Designing a nanobody against a DUF1257 protein

The target is a DUF1257 domain-containing protein from the cyanobacterial family Leptolyngbyaceae, and the sequence used may be just one domain of it. The binding site combines an extended stretch near the N-terminus with neighbouring strand and helix residues. No binding experiment stands behind what follows: all structures and outcomes are computed.

Target sequence: MPPRGHFSTLRTPITDPQLLILSLEQLGLTVEREGDVRGLGQTVKADVVAVLKGDYDIGWSRNADGGFDMIADLWGLSKFQNHEELIKSIYSQYKQNASLI

Starting nanobody, 120 residues: EVQLAESGGGLVEPGGSLRLSCAASGRDFRYDVMGWGRQAPGKQRELVATISFGGETHYVDSVKGRFTISRDNAKNTVYLQMNSLKPEDTAVYYCNAWRFDIETGLVNSWGQGTQVTVSS

Backbone model:
Amino acid sequence: MPPRGHFSTLRTPITDPQLLILSLEQLGLTVEREGDVRGLGQTVKADVVAVLKGDYDIGWSRNADGGFDMIADLWGLSKFQNHEELIKSIYSQYKQNASLI
Amino acid sequence: EVQLAESGGGLVEPGGSLRLSCAASGRDFRYDVMGWGRQAPGKQRELVATISFGGETHYVDSVKGRFTISRDNAKNTVYLQMNSLKPEDTAVYYCNAWRFDIETGLVNSWGQGTQVTVSS
């Protein structure tokens, strides 16, 4: 059986999807709404997707509490150090944009 | 800084069992995902199992039915019950945990590892 990725969900402080999309665009990332998050050998749907170079994307979906969870093949992403720095930049940009409102 | 401390490794005969434990030292943190990876000599580290805060689990196919992951959220501790052990399970087993930090974003932590050796 071919290897398959494992998608995990983490809580985030993100509550405003338009600020998330703005933040992704300010970082120069391609954004899809209601798109596919790529992982190893499979995909899952998310409300907002940052489409990354390579084979692994990052997604966000609204949770039951009204905020957004991050969804990704975390173990696939963790093999690439530049993805951890990108994730930090996304949340830093979001926090910065939220503080201007 | 948060540290993950594994224990429970050792030498066991094929068909035997071991239970690994891993505790996070930062008691005021909640880890949304905890899990185990392993690395055999000369191989890349591979996923073994993950468990969410709510108890949802995932396993790599090679351990399904033999390994059980569990967690104690009050202690920030994750366990791996390993049954029906095979020589190919021989590896260093690493605890892994993910959480979100409001200041720095995603935090990915790995333990120092515990050796599991399955041999006759």

Residues are numbered sequentially along each chain, without an antibody numbering scheme. At the start, the binder's CDR3 loop supplies much of the interface: its Trp98 lies against target Leu74 and Ser78, its Phe100 covers target Thr12, Pro13 and Tyr91, and its Glu103 forms a salt bridge with target Lys95. Binder Leu47, Asn96 and Trp110 gather around target Trp75, while CDR1 meets target Leu10 and Arg11.

Each step edits the binder and is compared with the reference, the best design up to that point. Edits carry forward only when they produce a new reference.

The first step combines p.Asn96Ile and p.Phe100Thr, and under this variant interaction with the target is predicted to be disfavoured. Isoleucine cannot make Asn96's hydrogen bond to target Trp75, and threonine offers target Pro13 and Tyr91 less nonpolar surface than the ring did. No reliable bound structure emerges, either edit could be responsible, and both are dropped.

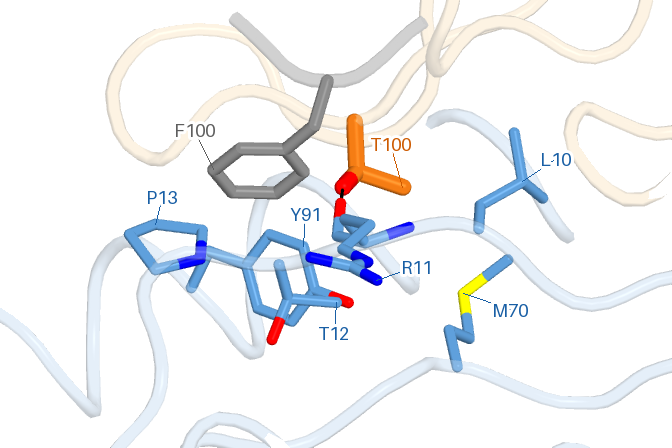
The p.Phe100Thr edit near target Thr12, Pro13 and Tyr91, with the old side chain gray, the new one orange and target residues blue. Dashes in these pictures mark polar contacts in a single prediction; only those that persist from model to model count as bonds in the text.

Introduce p.Phe100Trp with p.Ile102Phe and what you get is a decline in predicted binding. Both original CDR3 side chains touch target Pro13, and both replacements are larger. Crowding is plausible, but the model cannot place this variant with confidence, and the reference stands.

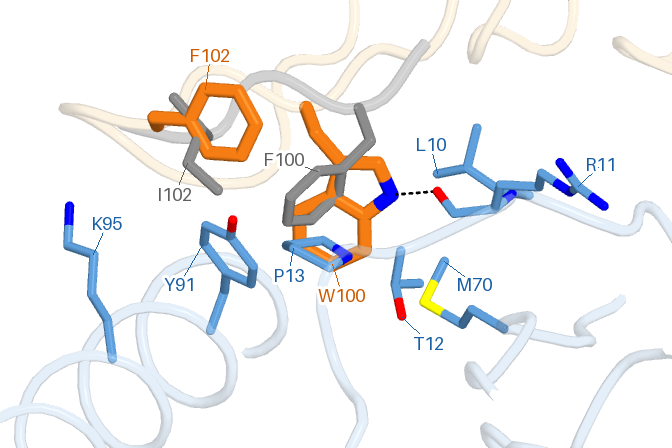
The p.Phe100Trp and p.Ile102Phe edits near target Pro13, Tyr91 and Lys95.

From what the model says, p.Val33Leu likely diminishes binding by a wide margin. In CDR1, Val33 only grazes target Ser8 and Thr9, so its contacts hardly explain the loss. Leucine leaves the binding arrangement uncertain, perhaps because a longer side chain does not fit here. Valine stays.

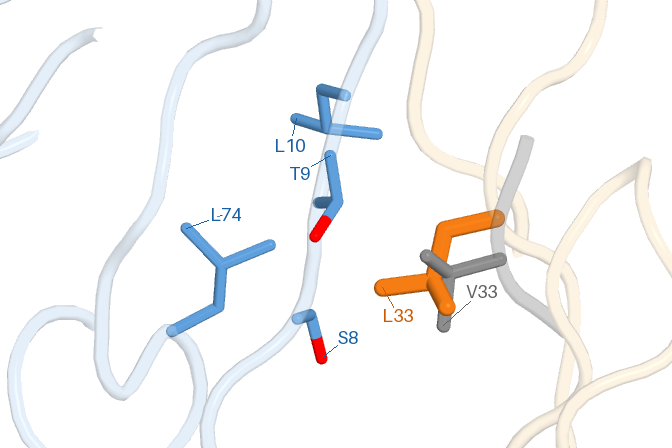
The p.Val33Leu edit beside target Ser8, Thr9, Leu10 and Leu74.

Under the p.Trp98Phe variant, the modelled interaction is strongly disfavoured. Tryptophan's broad double ring rests on target Leu74 and Ser78. Phenylalanine is also aromatic but may cover too little of this helical surface. It yields no dependable complex and is discarded.

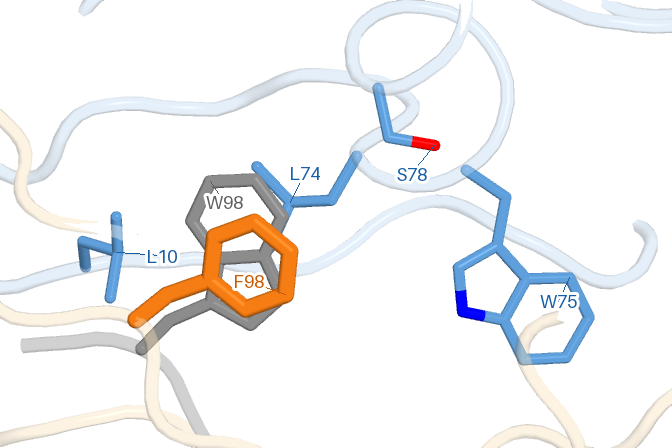
The p.Trp98Phe edit near target Leu74, Trp75 and Ser78.

Introduce p.Ser52Asp and the result is an improvement in predicted binding. Ser52, in CDR2, has no lasting target contact, whereas aspartate hydrogen-bonds to the backbone of target Thr9. A carboxylate is a good acceptor for an exposed strand NH, which may explain the gain.

The whole binder also shifts. Its Tyr31 now meets target Arg11, its Val33 reaches target Leu74, and its Thr50 hydrogen-bonds to target Trp75. Binder Arg30 no longer sits near the like charge of target Arg11, although binder Asp32 and Asn96 lose their packing with target Leu10 and Trp75, respectively. This design becomes the reference.

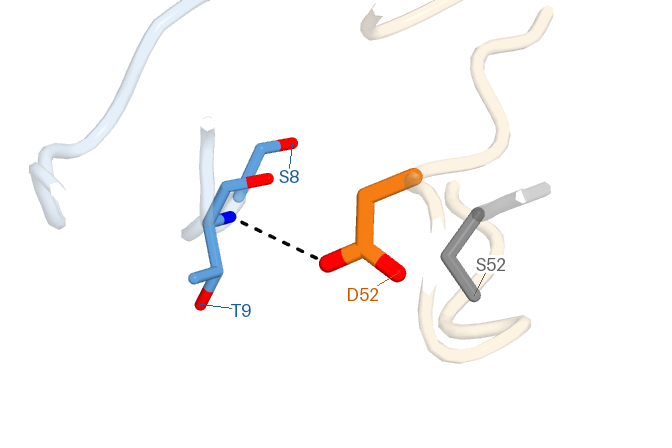
The p.Ser52Asp edit beside target Ser8 and Thr9.

According to the model, p.Asn108His likely has no real effect on binding. In CDR3, Asn108 hydrogen-bonds to target Glu84, which histidine merely brushes. That bond therefore seems to contribute little, and the reference is unchanged.

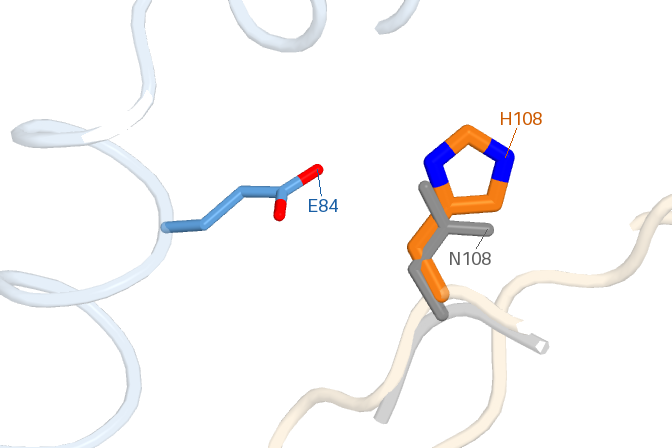
The p.Asn108His edit beside target Glu84.

With p.Val33Phe and p.Gly105Ser together, interaction is predicted to be strongly disfavoured. Val33 now nestles among target Ser8, Leu10 and Leu74, while Gly105 in CDR3 scarcely reaches target Tyr91. No convincing complex is found. A ring overfilling valine's space would fit the earlier leucine result, but losing glycine's flexibility could also matter. Neither edit is kept.

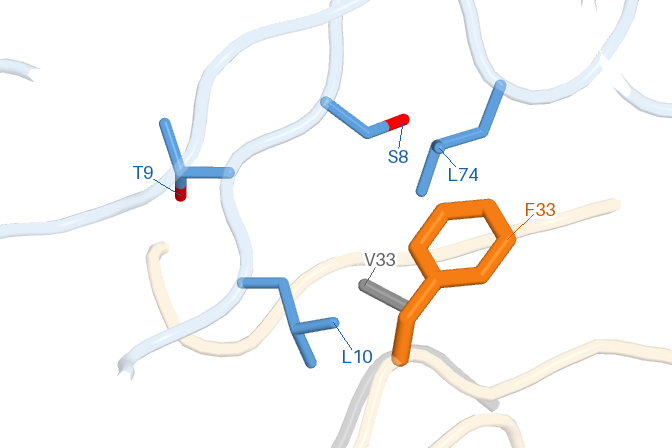
The p.Val33Phe edit near target Ser8, Leu10 and Leu74.

Introduce p.Asp52Arg and you get a steep decline in computed binding. Arginine is long and positive, and its side chain donates hydrogen bonds, so it is a poor substitute for aspartate at the backbone of target Thr9. The binder's placement becomes uncertain, consistent with a need for a short acceptor, and Asp52 stays.

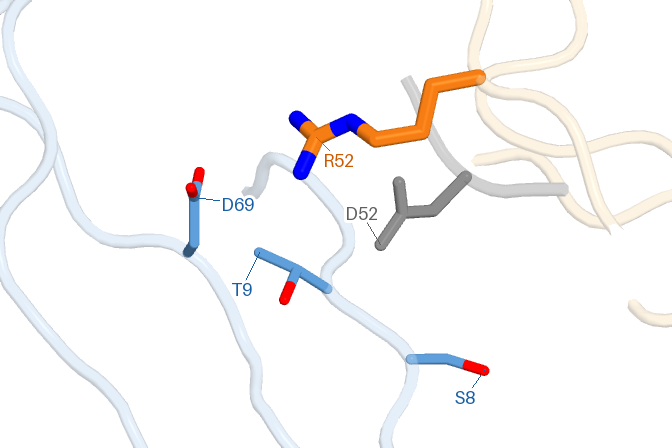
The p.Asp52Arg edit near target Ser8, Thr9 and Asp69.

The model suggests that p.Thr50Phe likely diminishes binding. This CDR2 threonine both touches and hydrogen-bonds to target Trp75. Phenylalanine spreads across target His6, Ser8 and Trp75 but cannot form that bond. Binder Asp52 also loses its bond to target Thr9, and binder His58 loses contact with Trp75. The added surface apparently fails to repay these losses, so threonine remains.

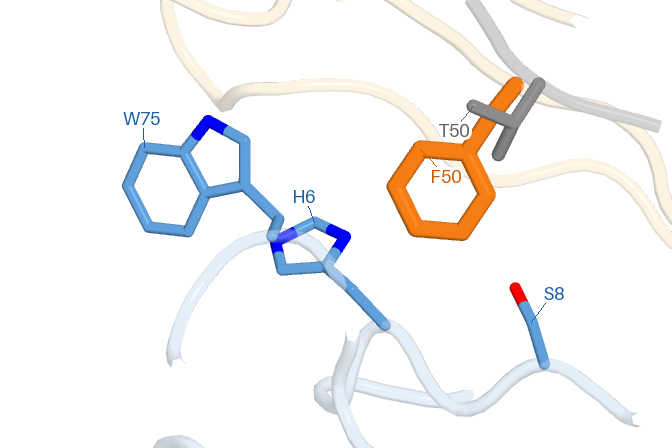
The p.Thr50Phe edit among target His6, Ser8 and Trp75.

Under the p.Trp98His variant, interaction is expected to be heavily disfavoured. Histidine keeps a ring NH but is smaller and more polar than the tryptophan lying against target Leu74, and it gives no trustworthy structure. As with phenylalanine, the inference is that the full indole ring matters. Trp98 is retained.

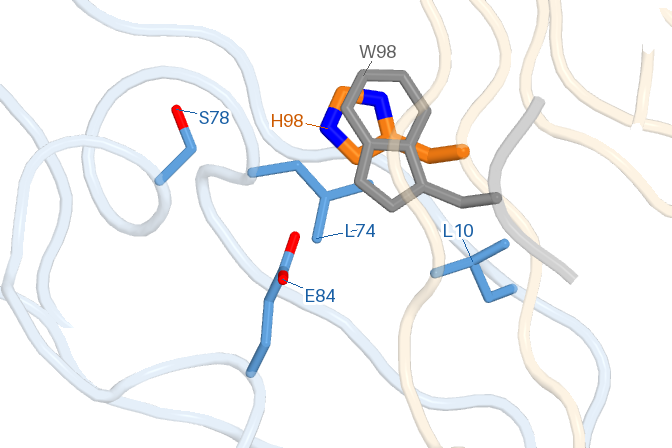
The p.Trp98His edit near target Leu10, Leu74 and Ser78.

Introduce p.Phe100Val and what you get is a large improvement in predicted binding. In the reference, Phe100 touches target Leu10, Thr12, Pro13, Met70, Ile87 and Tyr91. Valine gives up Pro13 and Ile87, but nearby binder Ile102 now settles against target Pro13, Tyr91 and Lys95. A compact nonpolar side chain probably lets the loop seat better. The similarly sized threonine tried earlier is more polar, and it came with another edit and before the binder shifted, so it is no direct comparison. Val100 joins Asp52 in the new reference.

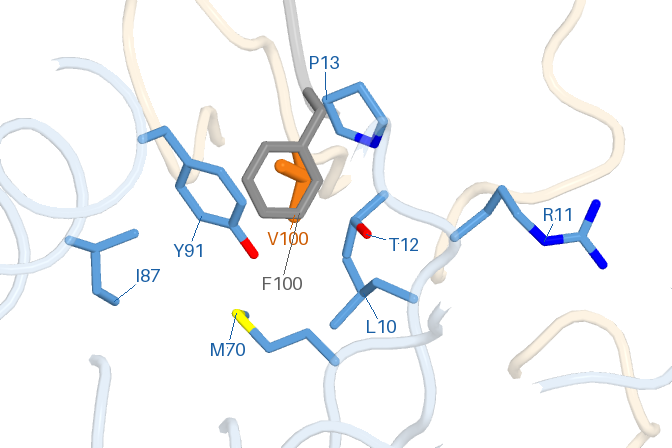
The p.Phe100Val edit among target Leu10, Thr12, Pro13, Met70, Ile87 and Tyr91.

From what the model says, p.Leu106Phe likely weakens binding. This CDR3 leucine contacts target Leu74 and Ile87; the ring keeps Ile87 but trades Leu74 for Met70, Glu84 and Lys88. Binder Val100 gains target Pro13 but loses Met70, and binder Ile102 and Glu103 lose their packing with target Tyr91 and Lys95, respectively. The extra bulk seems to unsettle the loop, and leucine is kept.

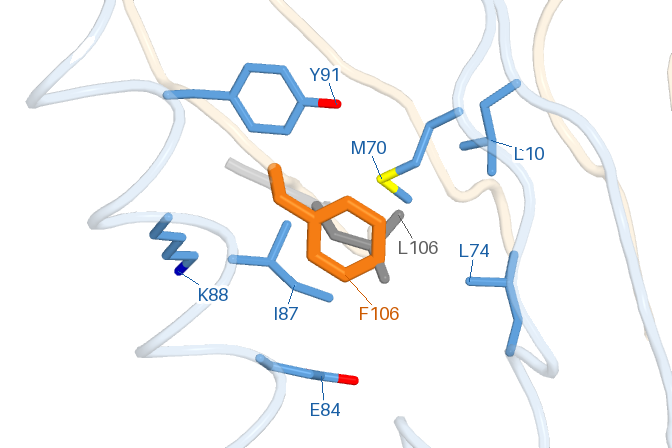
The p.Leu106Phe edit near target Met70, Leu74, Glu84, Ile87 and Lys88.

With p.Phe53Leu and p.Gly54Leu, interaction with the target is predicted to be favoured. Neither original CDR2 residue holds a steady contact. Leu53 now lies along target Thr9, Leu10 and Arg11 and makes a backbone-to-backbone hydrogen bond with Thr9, which Leu54 also touches. Binder Tyr31 gains a similar bond with target Arg11, and binder Asp52 closes in on target Ser8 and Thr9, though binder Val100 loses target Met70. The pair appears to improve pairing along the strand, but the credit cannot be divided. Both edits enter the reference.

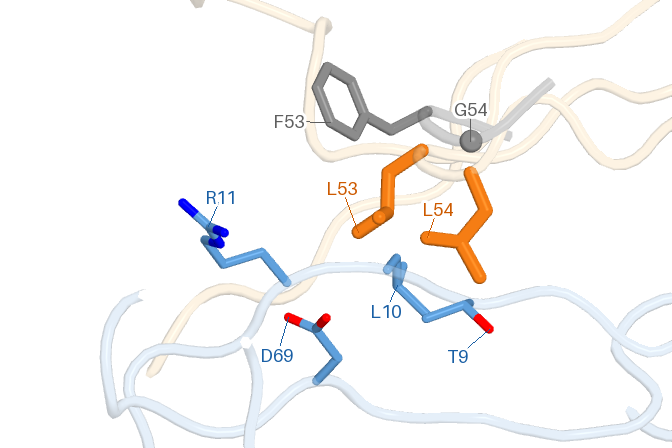
The p.Phe53Leu and p.Gly54Leu edits along target Thr9, Leu10 and Arg11.

Introduce p.Leu54Ile and there is no appreciable shift in predicted binding. Leucine rests against target Thr9, while its isomer only skims it. That contact seems dispensable, and the reference keeps leucine.

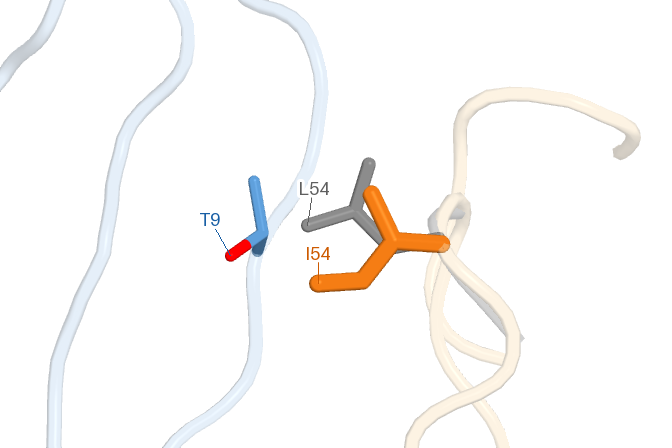
The p.Leu54Ile edit beside target Thr9.

By the model's account, p.Asp101Leu likely leaves binding much as it is. Either side chain at this CDR3 position hardly reaches target Tyr91, which may be why removing the charge matters so little. Binder Val100 regains target Met70 without evident benefit, and the edit is not adopted.

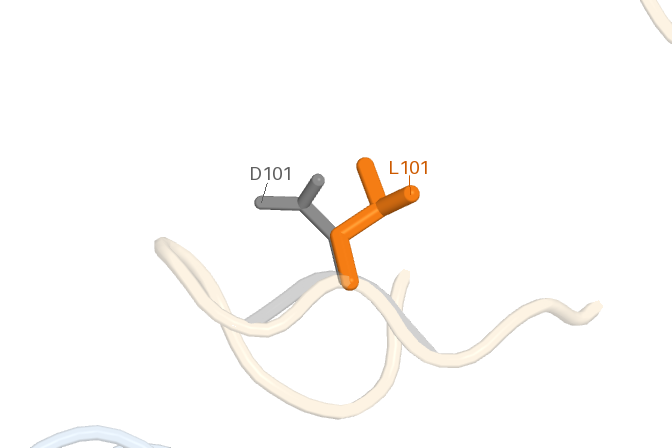
The p.Asp101Leu edit, with no target residue close enough to be drawn.

Under the combined p.Tyr31Met and p.Trp98Met variant, the computed interaction is strongly disfavoured. The methionines still touch target Arg11 and Leu74, respectively, but the backbone hydrogen bonds from binder positions 31 and 53 to the target strand disappear. Binder Val100 and Leu106 also lose target Pro13 and Met70, respectively. Earlier results make the loss of Trp98 a suspect, without clearing the other edit. Both are set aside.

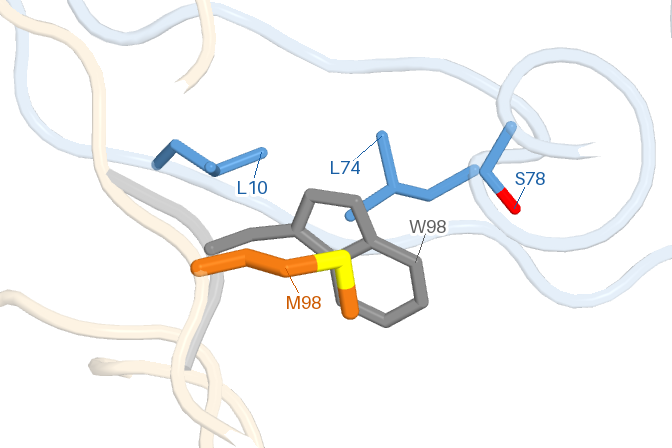
The p.Trp98Met edit near target Leu10, Leu74 and Ser78.

Introduce p.His58Gln and you get essentially no shift in modelled binding. Like this CDR2 histidine, glutamine contacts target His6 and Trp75 and hydrogen-bonds to the backbone of target Phe7, so it seems able to do the same job. Binder Tyr59 adds a backbone hydrogen bond to target His6, and binder Val100 touches target Met70, with no clear gain. The reference stands.

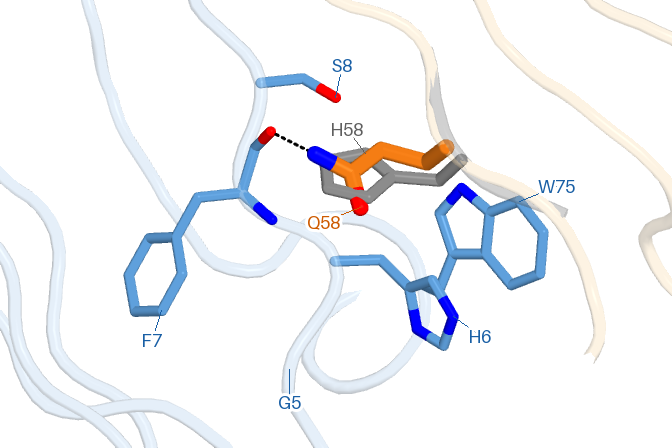
The p.His58Gln edit near target His6, Phe7 and Trp75.

From what the model says, p.Glu103Tyr with p.Thr104Ser likely has little effect on binding. Tyrosine loses the salt bridge to target Lys95 but still lies against it, and either residue at position 104 only grazes target Lys88. Binder Val60 also slips off target Trp75. The salt bridge appears replaceable, at least in this pairing, and neither edit carries forward.

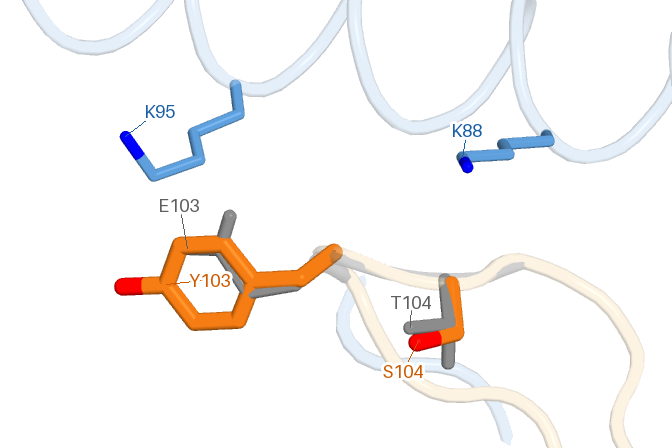
The p.Glu103Tyr and p.Thr104Ser edits near target Lys88 and Lys95.

The best design overall carries p.Ser52Asp, p.Phe53Leu, p.Gly54Leu and p.Phe100Val. It is predicted to bind far better than the starting nanobody, and its interface is modelled with confidence.

Final sequence: EVQLAESGGGLVEPGGSLRLSCAASGRDFRYDVMGWGRQAPGKQRELVATIDLLGETHYVDSVKGRFTISRDNAKNTVYLQMNSLKPEDTAVYYCNAWRVDIETGLVNSWGQGTQVTVSS

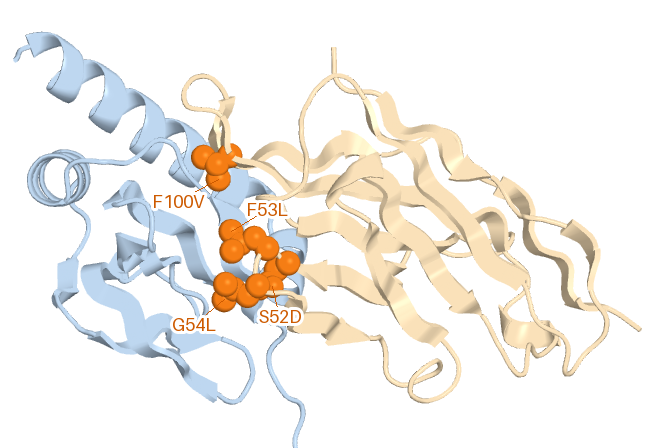
The final complex, with the target pale blue, the binder pale orange and side chains that differ from the start shown as orange spheres.

The predictions favour a binder that follows the backbone of target Phe7 through Arg11. That calls for a short acceptor such as Asp52, backbone pairing from Tyr31 and Leu53, and a hydrogen-bonding side chain, histidine or glutamine, at binder position 58. Around target Leu74 and Trp75, they favour a small Val33, a broad Trp98 and a polar Thr50, with framework Leu47 and Val60 alongside. Across target Pro13, Met70, Ile87 and Tyr91, they favour the aliphatic trio of binder Val100, Ile102 and Leu106.

Binder positions 54, 101, 103, 104 and 108 appear to tolerate the changes tried. The predictions argue against extra bulk at positions 33, 50 and 106, arginine at 52, a ring at 100 and smaller replacements for Trp98. On this target, a side chain that touches more residues is often predicted to do worse than one that leaves its neighbours well seated.